# Designing a minibinder against a MOSC domain-containing protein

The target is a MOSC domain-containing protein.

Target sequence: MRINEASPLAALMGRFPHAGRLELIALRPARGAPVVLVEQARLQPGKGLEGDRFAGREQSKRQVTLIQAEHLAVVAGLLQLPGLAPLGSTLFLEEMAARVRRNLVVSGINLLALKGRTFRLGEALLEYTGPCEPCSKMELALGPGGYNALRGHGGITARVLEGGAIVRGATLIPLP

Starting binder: QYSKREYRKYADDFLDIIEMHDQQFDLPGDVDDAELRQIYQDYKYQHHSDMPYEMFRDMFDEYQKHGGGAAFYAFLNQ

Predicted complex (target, then binder):
């Protein structure tokens, strides 16, 4: 069935009650190096985040990756991971972001609902390009069952359409 | 032996899976057969591809001769 722009379903799929909030920015500076958390960064079309090791094609669907803060808590809960900071804390998000190696942790908005849309993040304009499904090696990062726990909770991939600065606390605003 | 034309059929999905693995685990330059088979299984699942492993392995070997995904993509489209 073809999607109709005027359909009741299209109206529901476009209803976002709150903007997202950028909680963390994680860079992967070099192969094998630990993830580096930064307070601010710049997004560049075709290149993703300045300082990140992304080196794909200019039209790559994976220029930058985003994951919901709420989904990091779900994954930690499904796996009953010991020794983590309190769920919802900044330190918890930092620990989980390092394990899953997504670039941006965002709270307060359903990232998968951005399918078919562009969205503003700080000064940058991004395009949703697909779910960021875990690769099978994520089992090593999260332990037994981790790959499966991250399925559907792994966030999204995006393309940078217009570059600009992003800072922790910036809003993520869906566009039509 | 596979031609550039044969590889071009799979180029976008092949490079997507390479980027996926490199983003999540810093894909090493000396991938052994066991690790390559693991990447291939993710590829088959993610993209529902009919590409046989022998072809995937040969394409990966060719990819490694270039300086990254952009260079390999340009090579395939020469």
């Amino acid at each position: 069935m073809r999607i109709n722009e005027a359909s009741p379903l299209a109206a529901l799929m476009g209803r976002f009650p709150h903007a997202g909030r950028l909680e963390l920015i994680a860079l992967r500076p070099a192969r094998g190096a630990p993830v580096v958390l930064v307070e601010q960064a710049r997004l560049q079309p075709g290149k993703g985040l300045e300082g990140d090791r992304f080196a794909g094609r200019e039209q790559s669907k994976r220029q930058v990756t985003l994951i919901q803060a709420e989904h990091l808590a779900v994954v930690a809960g499904l796996l009953q991971l010991p020794g983590l900071a309190p769920l919802g804390s900044t330190l918890f998000l930092e620990e989980m972001a390092a394990r899953v190696r997504r670039n941006l942790v965002v709270s307060g908005i359903n990232l998968l609902a951005l399918k078919g849309r562009t969205f503003r993040l700080g000064e940058a304009l991004l395009e949703y390009t697909g779910p960021c499904e875990p690769c099978s090696k994520m089992e090593l990062a999260l332990g037994p069952g981790g790959y499966n726990a991250l399925r559907g909770h792994g966030g999204i991939t995006a393309r940078v359409l217009e570059g600009g600065a992003i800072v922790r606390g910036a809003t993520l605003i869906p566009l039509p | 032996q596979y031609s550039k034309r044969e590889y071009r059929k799979y180029a976008d999905d092949f490079l997507d899976i390479i980027e996926m693995h490199d983003q999540q685990f810093d894909l090493p330059g000396d991938v052994d057969d066991a690790e390559l088979r693991q990447i291939y299984q993710d590829y088959k699942y993610q993209h529902h591809s009919d590409m046989p492993y022998e072809m995937f392995r040969d394409m990966f070997d060719e990819y490694q001769k270039h300086g990254g995904g952009a260079a390999f993509y340009a090579f395939l489209n020469q």

Every structure here, and every gain or loss in binding, is computed rather than measured.

## Helix 1 and the adjoining loop

Together, D22Y, D26Q and E35W are predicted to weaken binding relative to the starting design. The binder's Asp22 (helix 1), Asp26 (loop) and Glu35 (helix 2) form salt bridges with target Arg53, Arg101 and Lys137. Their neutral replacements still touch the target, but packing seems a poor substitute for those charge pairs.

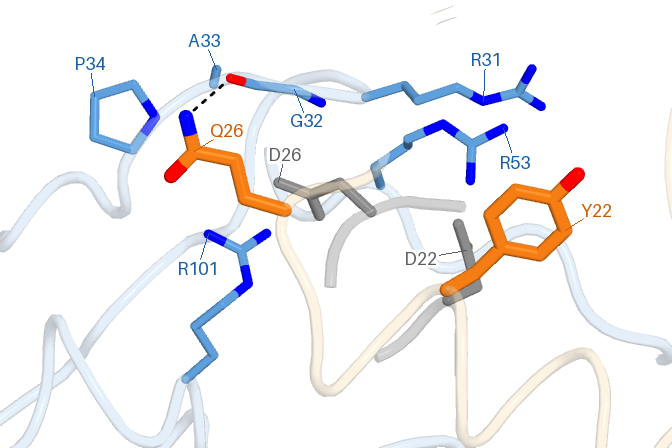
D26Q and D22Y near target Arg31, Arg53 and Arg101, with old side chains overlaid in gray, new ones in orange and target residues in blue. These views use one predicted model apiece and draw its polar contacts as dashes; the text follows the consensus of the predictions, so the two can differ.

I'd call L15F, F25Q and Y45L a predicted loser against the starting design. On helix 1, binder Phe25 rests against target Cys135, Lys137, Met138 and Ala141, while polar glutamine keeps only Lys137, a plausible cost. Binder position 15 still meets target Arg57, and position 45 has little contact to lose.

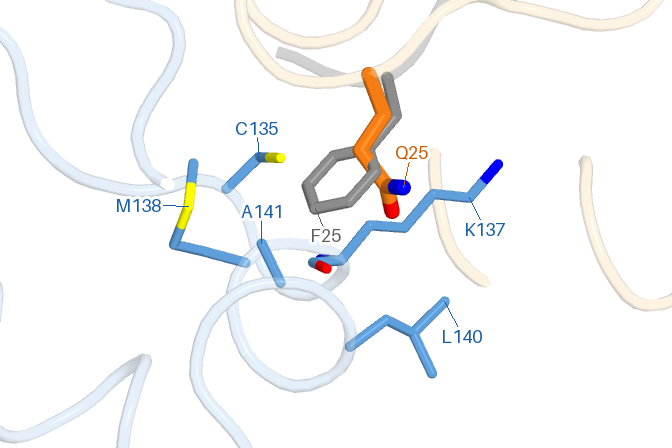
F25Q beside target Cys135, Lys137 and Met138.

With L15E, D16W and D26Y, the binder may well bind far less avidly, the prediction suggests. No reliable pose emerges, but the swaps remove two aspartates that pair with target Arg62, Arg53 and Arg101. Bulky aromatic rings cannot supply that charge.

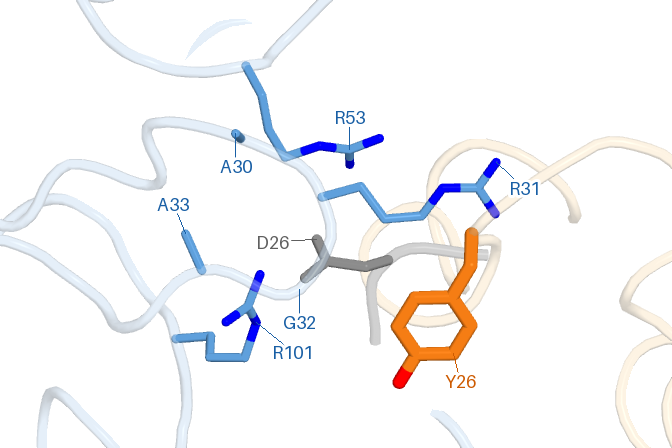
D26Y laid onto the earlier pose, near target Arg31, Arg53 and Arg101.

Consider E19I, Q23L and Y45A. Relative to the best design so far, predicted affinity falls sharply. In helix 1, binder Glu19 hydrogen-bonds to target Ser60, and binder Gln23 to target Arg28 and Arg62. These bonds vanish with the hydrophobic replacements, which probably matters more than trimming the binder's peripheral Tyr45.

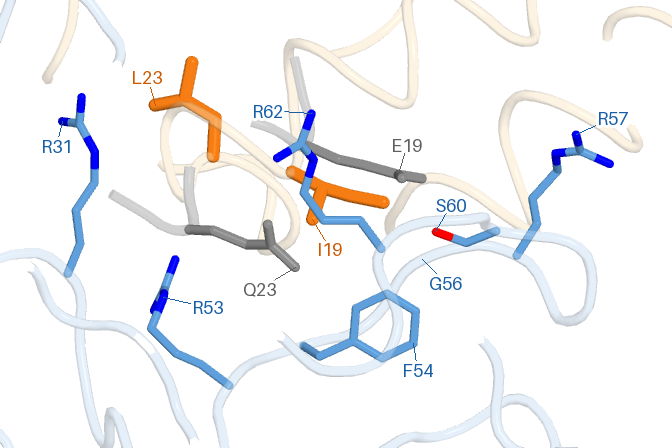
E19I and Q23L among target Arg31, Phe54, Ser60 and Arg62.

Change: E19F, M20D and Q38Y. Predicted hold on the target: far looser. The binder's placement becomes uncertain, leaving only the old contacts as clues. Its Met20 lies against target Arg62, Pro134 and Cys135, where a short, charged aspartate may fit poorly. The other swaps replace hydrogen-bond partners of target Ser60 and Ser136.

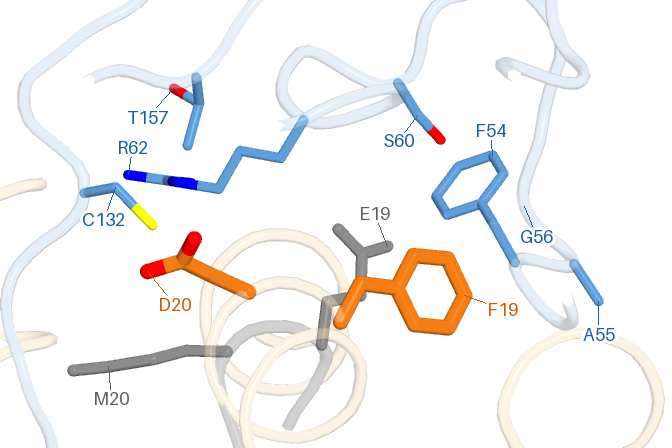
E19F and M20D with target Gly56, Ser60 and Arg62.

## Around target Cys135 and Arg31

If F25Y, Q38R and Q46R are introduced, binding is expected to weaken. On helix 2, binder Arg46 gains a salt bridge to target Glu133, but binder positions 38 and 42 lose their hydrogen bonds to target Ser136. The new Tyr25 also misses target Cys135 and Met138. The losses apparently outweigh the gain.

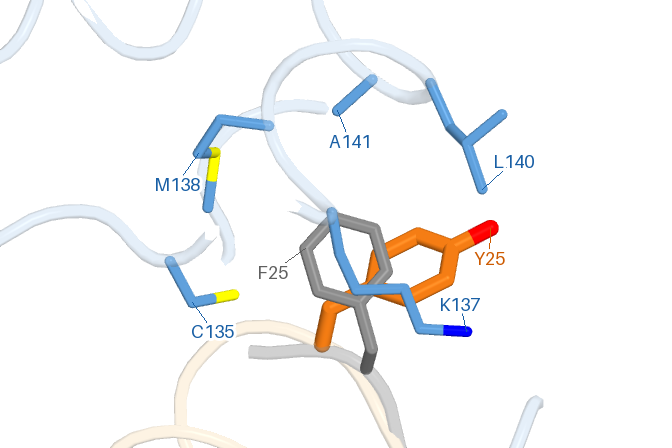
F25Y near target Lys137, Met138 and Leu140.

H21Y, Q24E and G29D strengthen predicted binding, and all three carry forward. In helix 1, binder Tyr21 keeps contact with target Cys135, reaches Lys137 and hydrogen-bonds to Ser136. Binder Glu24 adds a salt bridge to target Arg102, and Asp29 in the binder's loop adds one to target Arg31. Extra acids plausibly suit this arginine-rich surface, though no single swap can take the credit.

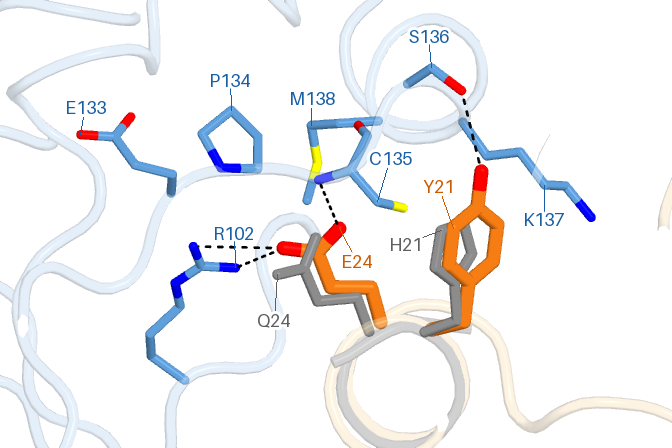
Q24E and H21Y with target Arg102, Cys135, Ser136 and Lys137.

I'd call L27F, Q46D and A70G a predicted loser against this new best design. Binder position 27 bonds to target Arg31 through its backbone, so the ring adds no contact, while the shorter Asp46 loses a faint touch on target Glu133 and Pro134. Binder Gly70 gains a backbone hydrogen bond to target Ala55, but flexible glycine may destabilize helix 4.

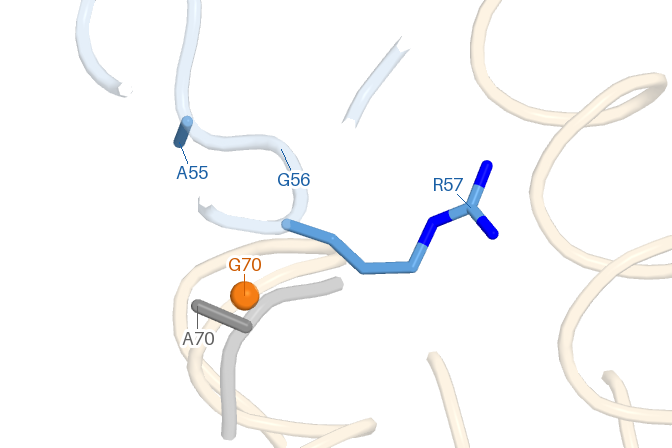
A70G beside target Ala55, Gly56 and Arg57.

With M20Y, D42S and G69Y, the modelled binder may well bind far less avidly, and it finds no dependable pose. Tyrosine may crowd the spot against target Pro134 and Cys135 that the binder's flexible Met20 fills. The design also gives up Asp42, which hydrogen-bonds to target Ser136.

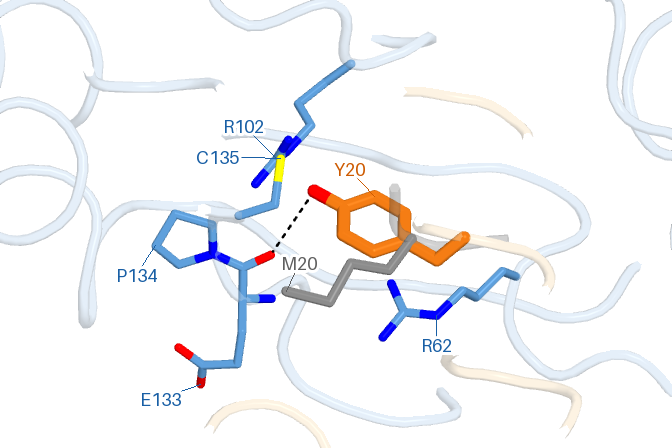
M20Y with target Arg62, Pro134 and Cys135.

## Target Arg57 and the neighboring arginines

Consider L15Q, Q38M and Y73D. Computed affinity drops below that of the best design so far. On helix 4, binder Tyr73 lies against target Arg57 and hydrogen-bonds to Gln59, whereas aspartate only grazes Arg57, perhaps too short to exploit its charge. Binder Gln15 retains its contact, but Met38 loses the hydrogen bond to target Ser136.

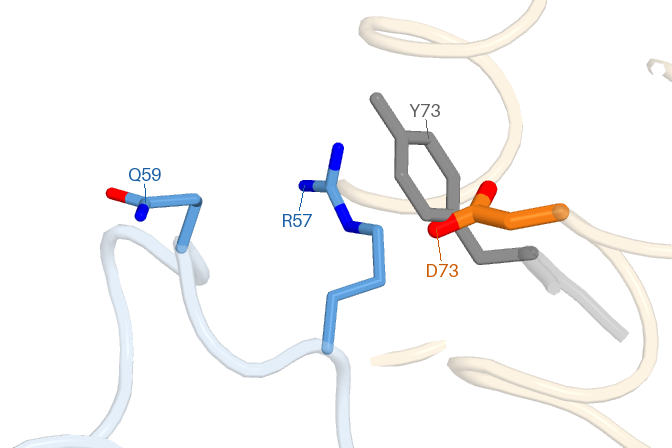
Y73D near target Arg57 and Gln59.

Change: D16Q, M20Y and A70E. Predicted hold: much looser, with no trustworthy pose. The binder's Asp16 and Met20 both meet target Arg62, so neutralizing one and enlarging the other could unseat helix 1. Its Ala70 has only glancing contacts to begin with.

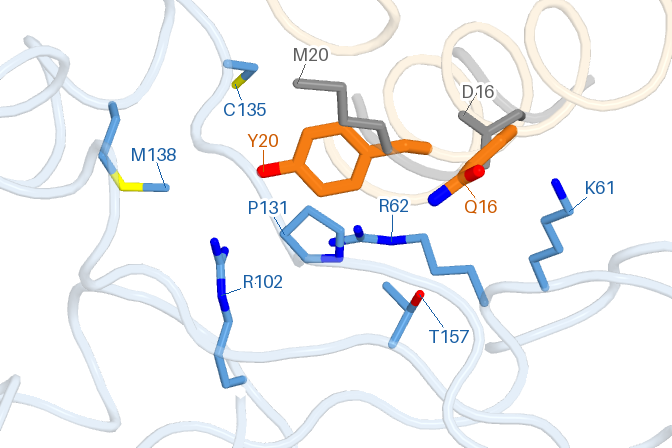
M20Y and D16Q with target Lys61, Arg62 and Cys135.

If L15F, D26E and P28K go in, binding is predicted to weaken. The contacts explain little: binder Glu26 keeps the salt bridges to target Arg53 and Arg101, and binder Phe15 still meets target Arg57. Replacing the loop's proline with lysine might cost rigidity, and it puts positive charge near target Arg31.

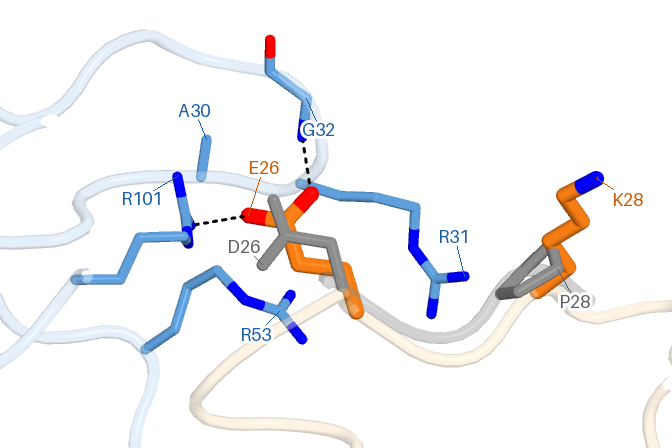
D26E and P28K near target Arg31, Arg53 and Arg101.

D29S, E35R and Y73E greatly weaken predicted binding. Binder Glu73 gains a salt bridge to target Arg57, but binder position 29 loses its bridge to target Arg31. On helix 2, the new Arg35 sits close to target Lys137, probably turning attraction into repulsion.

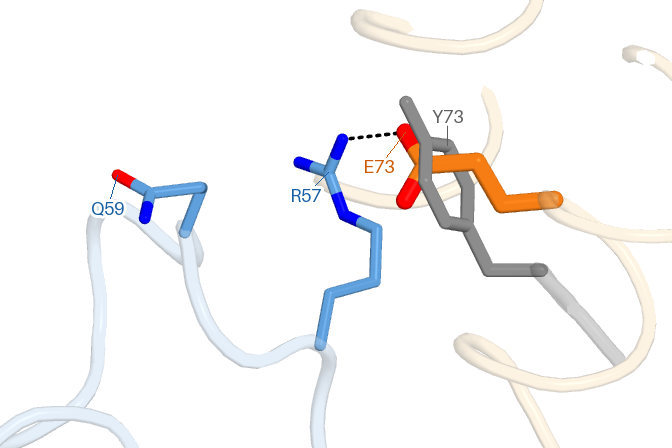
Y73E beside target Arg57 and Gln59.

I'd call E35D, G69S and Y73W a predicted winner, and it becomes the best design so far. On helix 4, binder Ser69 settles against target Gly56, and binder Trp73 offers target Arg57 a broad ring, often a good partner for arginine. Binder Tyr45 also gains a hydrogen bond to target Arg151. The shorter Asp35 loses the salt bridge to target Lys137, so that pairing appears dispensable.

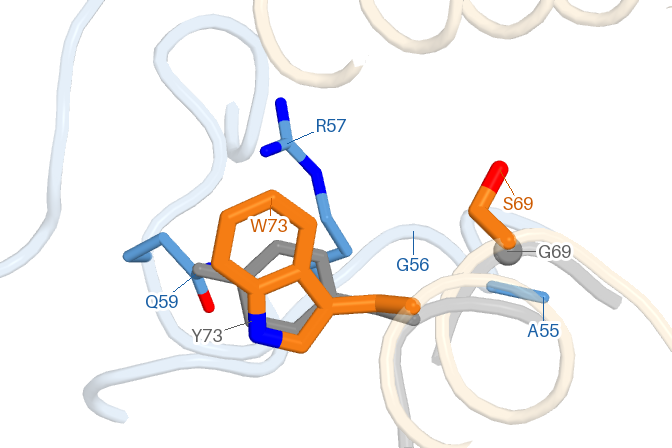
Y73W and G69S with target Gly56, Arg57 and Gln59.

## Helices 1 and 2 against target Lys137 and Arg62

With F25M, D33E and D35Y, the binder may well bind more avidly, according to the prediction, and these swaps are kept. Binder Met25 preserves nonpolar contact with target Cys135 and Lys137, and binder Tyr35 now leans on that same lysine, whose long carbon chain may suit a ring. Binder Glu33 makes no lasting contact with the target.

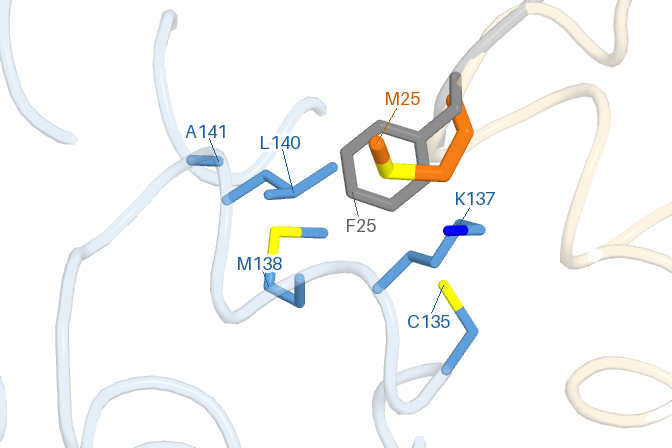
F25M near target Cys135, Lys137 and Met138.

Consider D16E, M25A and L27T. Against the updated best design, predicted affinity is lowered. Binder Glu16 retains the salt bridge to target Arg62 but loses the backbone hydrogen bond, and little Ala25 no longer reaches target Cys135. Either loss could matter, while the loop's Thr27 preserves the backbone bond to target Arg31.

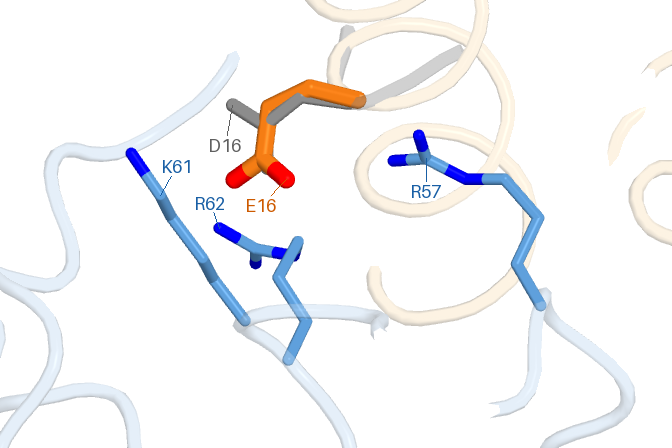
D16E beside target Arg57, Lys61 and Arg62.

Change: L15Y, E24M and Q38L. Computed hold: far looser. Binder Met24 still fits against the target, but without glutamate's salt bridge to target Arg102 or hydrogen bond to the Cys135 backbone. Binder Leu38 likewise drops hydrogen bonds to target Ser136 and Lys137. Since the new Tyr15 still meets target Arg57, the missing polar bonds are the likelier cause.

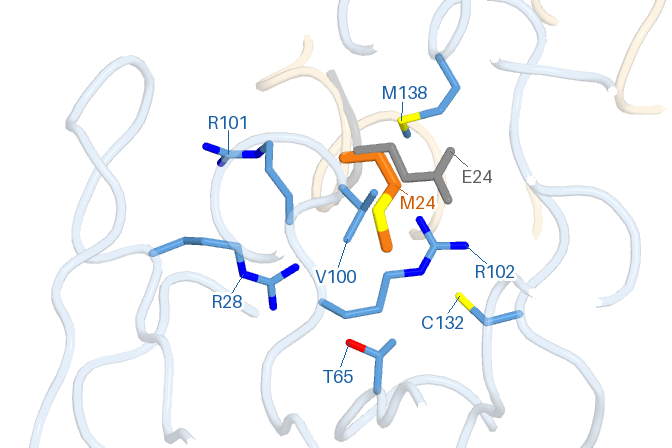
E24M among target Arg101, Arg102 and Met138.

If D16N, Y35R and Y45F are introduced, binding is expected to weaken greatly. The pose is too uncertain to read. Chemically, the swaps remove the charge that pairs with target Arg62, put a positive side chain where tyrosine meets target Lys137, and delete a hydroxyl suited to bonding with target Arg151.

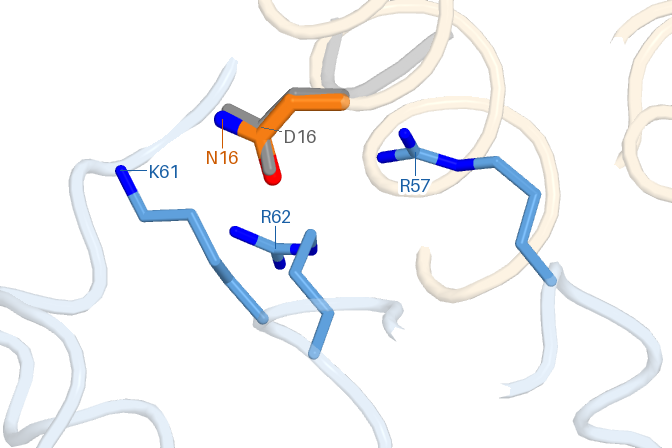
D16N with target Arg57, Lys61 and Arg62.

## The whole interface

The best design overall carries H21Y, Q24E, F25M, G29D, D33E, E35Y, G69S and Y73W. It is predicted to bind far better than the start, with a confidently modelled interface.

Final binder: QYSKREYRKYADDFLDIIEMYDQEMDLPDDVDEAYLRQIYQDYKYQHHSDMPYEMFRDMFDEYQKHGGSAAFWAFLNQ

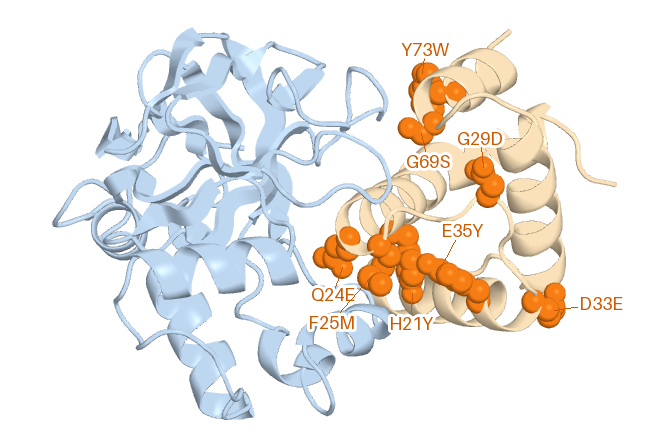
The final complex, with the target in pale blue, the binder in pale orange and side chains that differ from the start as orange spheres.

Because the swaps come in groups, lessons about single positions are inferences. Above all, the predictions favor acids along helix 1 and its loop, facing the target's arginines: binder Asp12 and Glu19 at target Arg57, Asp16 at target Arg62, Asp22 and Asp26 at target Arg53, and Glu24 at target Arg102. Binder Asp29 is less certain, as its salt bridge does not persist in the final model.

Around target Cys135 and Lys137, they favor flexible, nonpolar methionines at binder positions 20 and 25, flanked by tyrosines at 21 and 35. The binder's Gln23, Gln38, Asp42 and Tyr45 supply hydrogen bonds, and an aromatic ring at 73 suits target Arg57.

The predictions disfavor neutralizing the core acids, putting tyrosine or aspartate at binder position 20, placing arginine at 35, and trading hydrogen-bonding side chains for purely hydrophobic ones.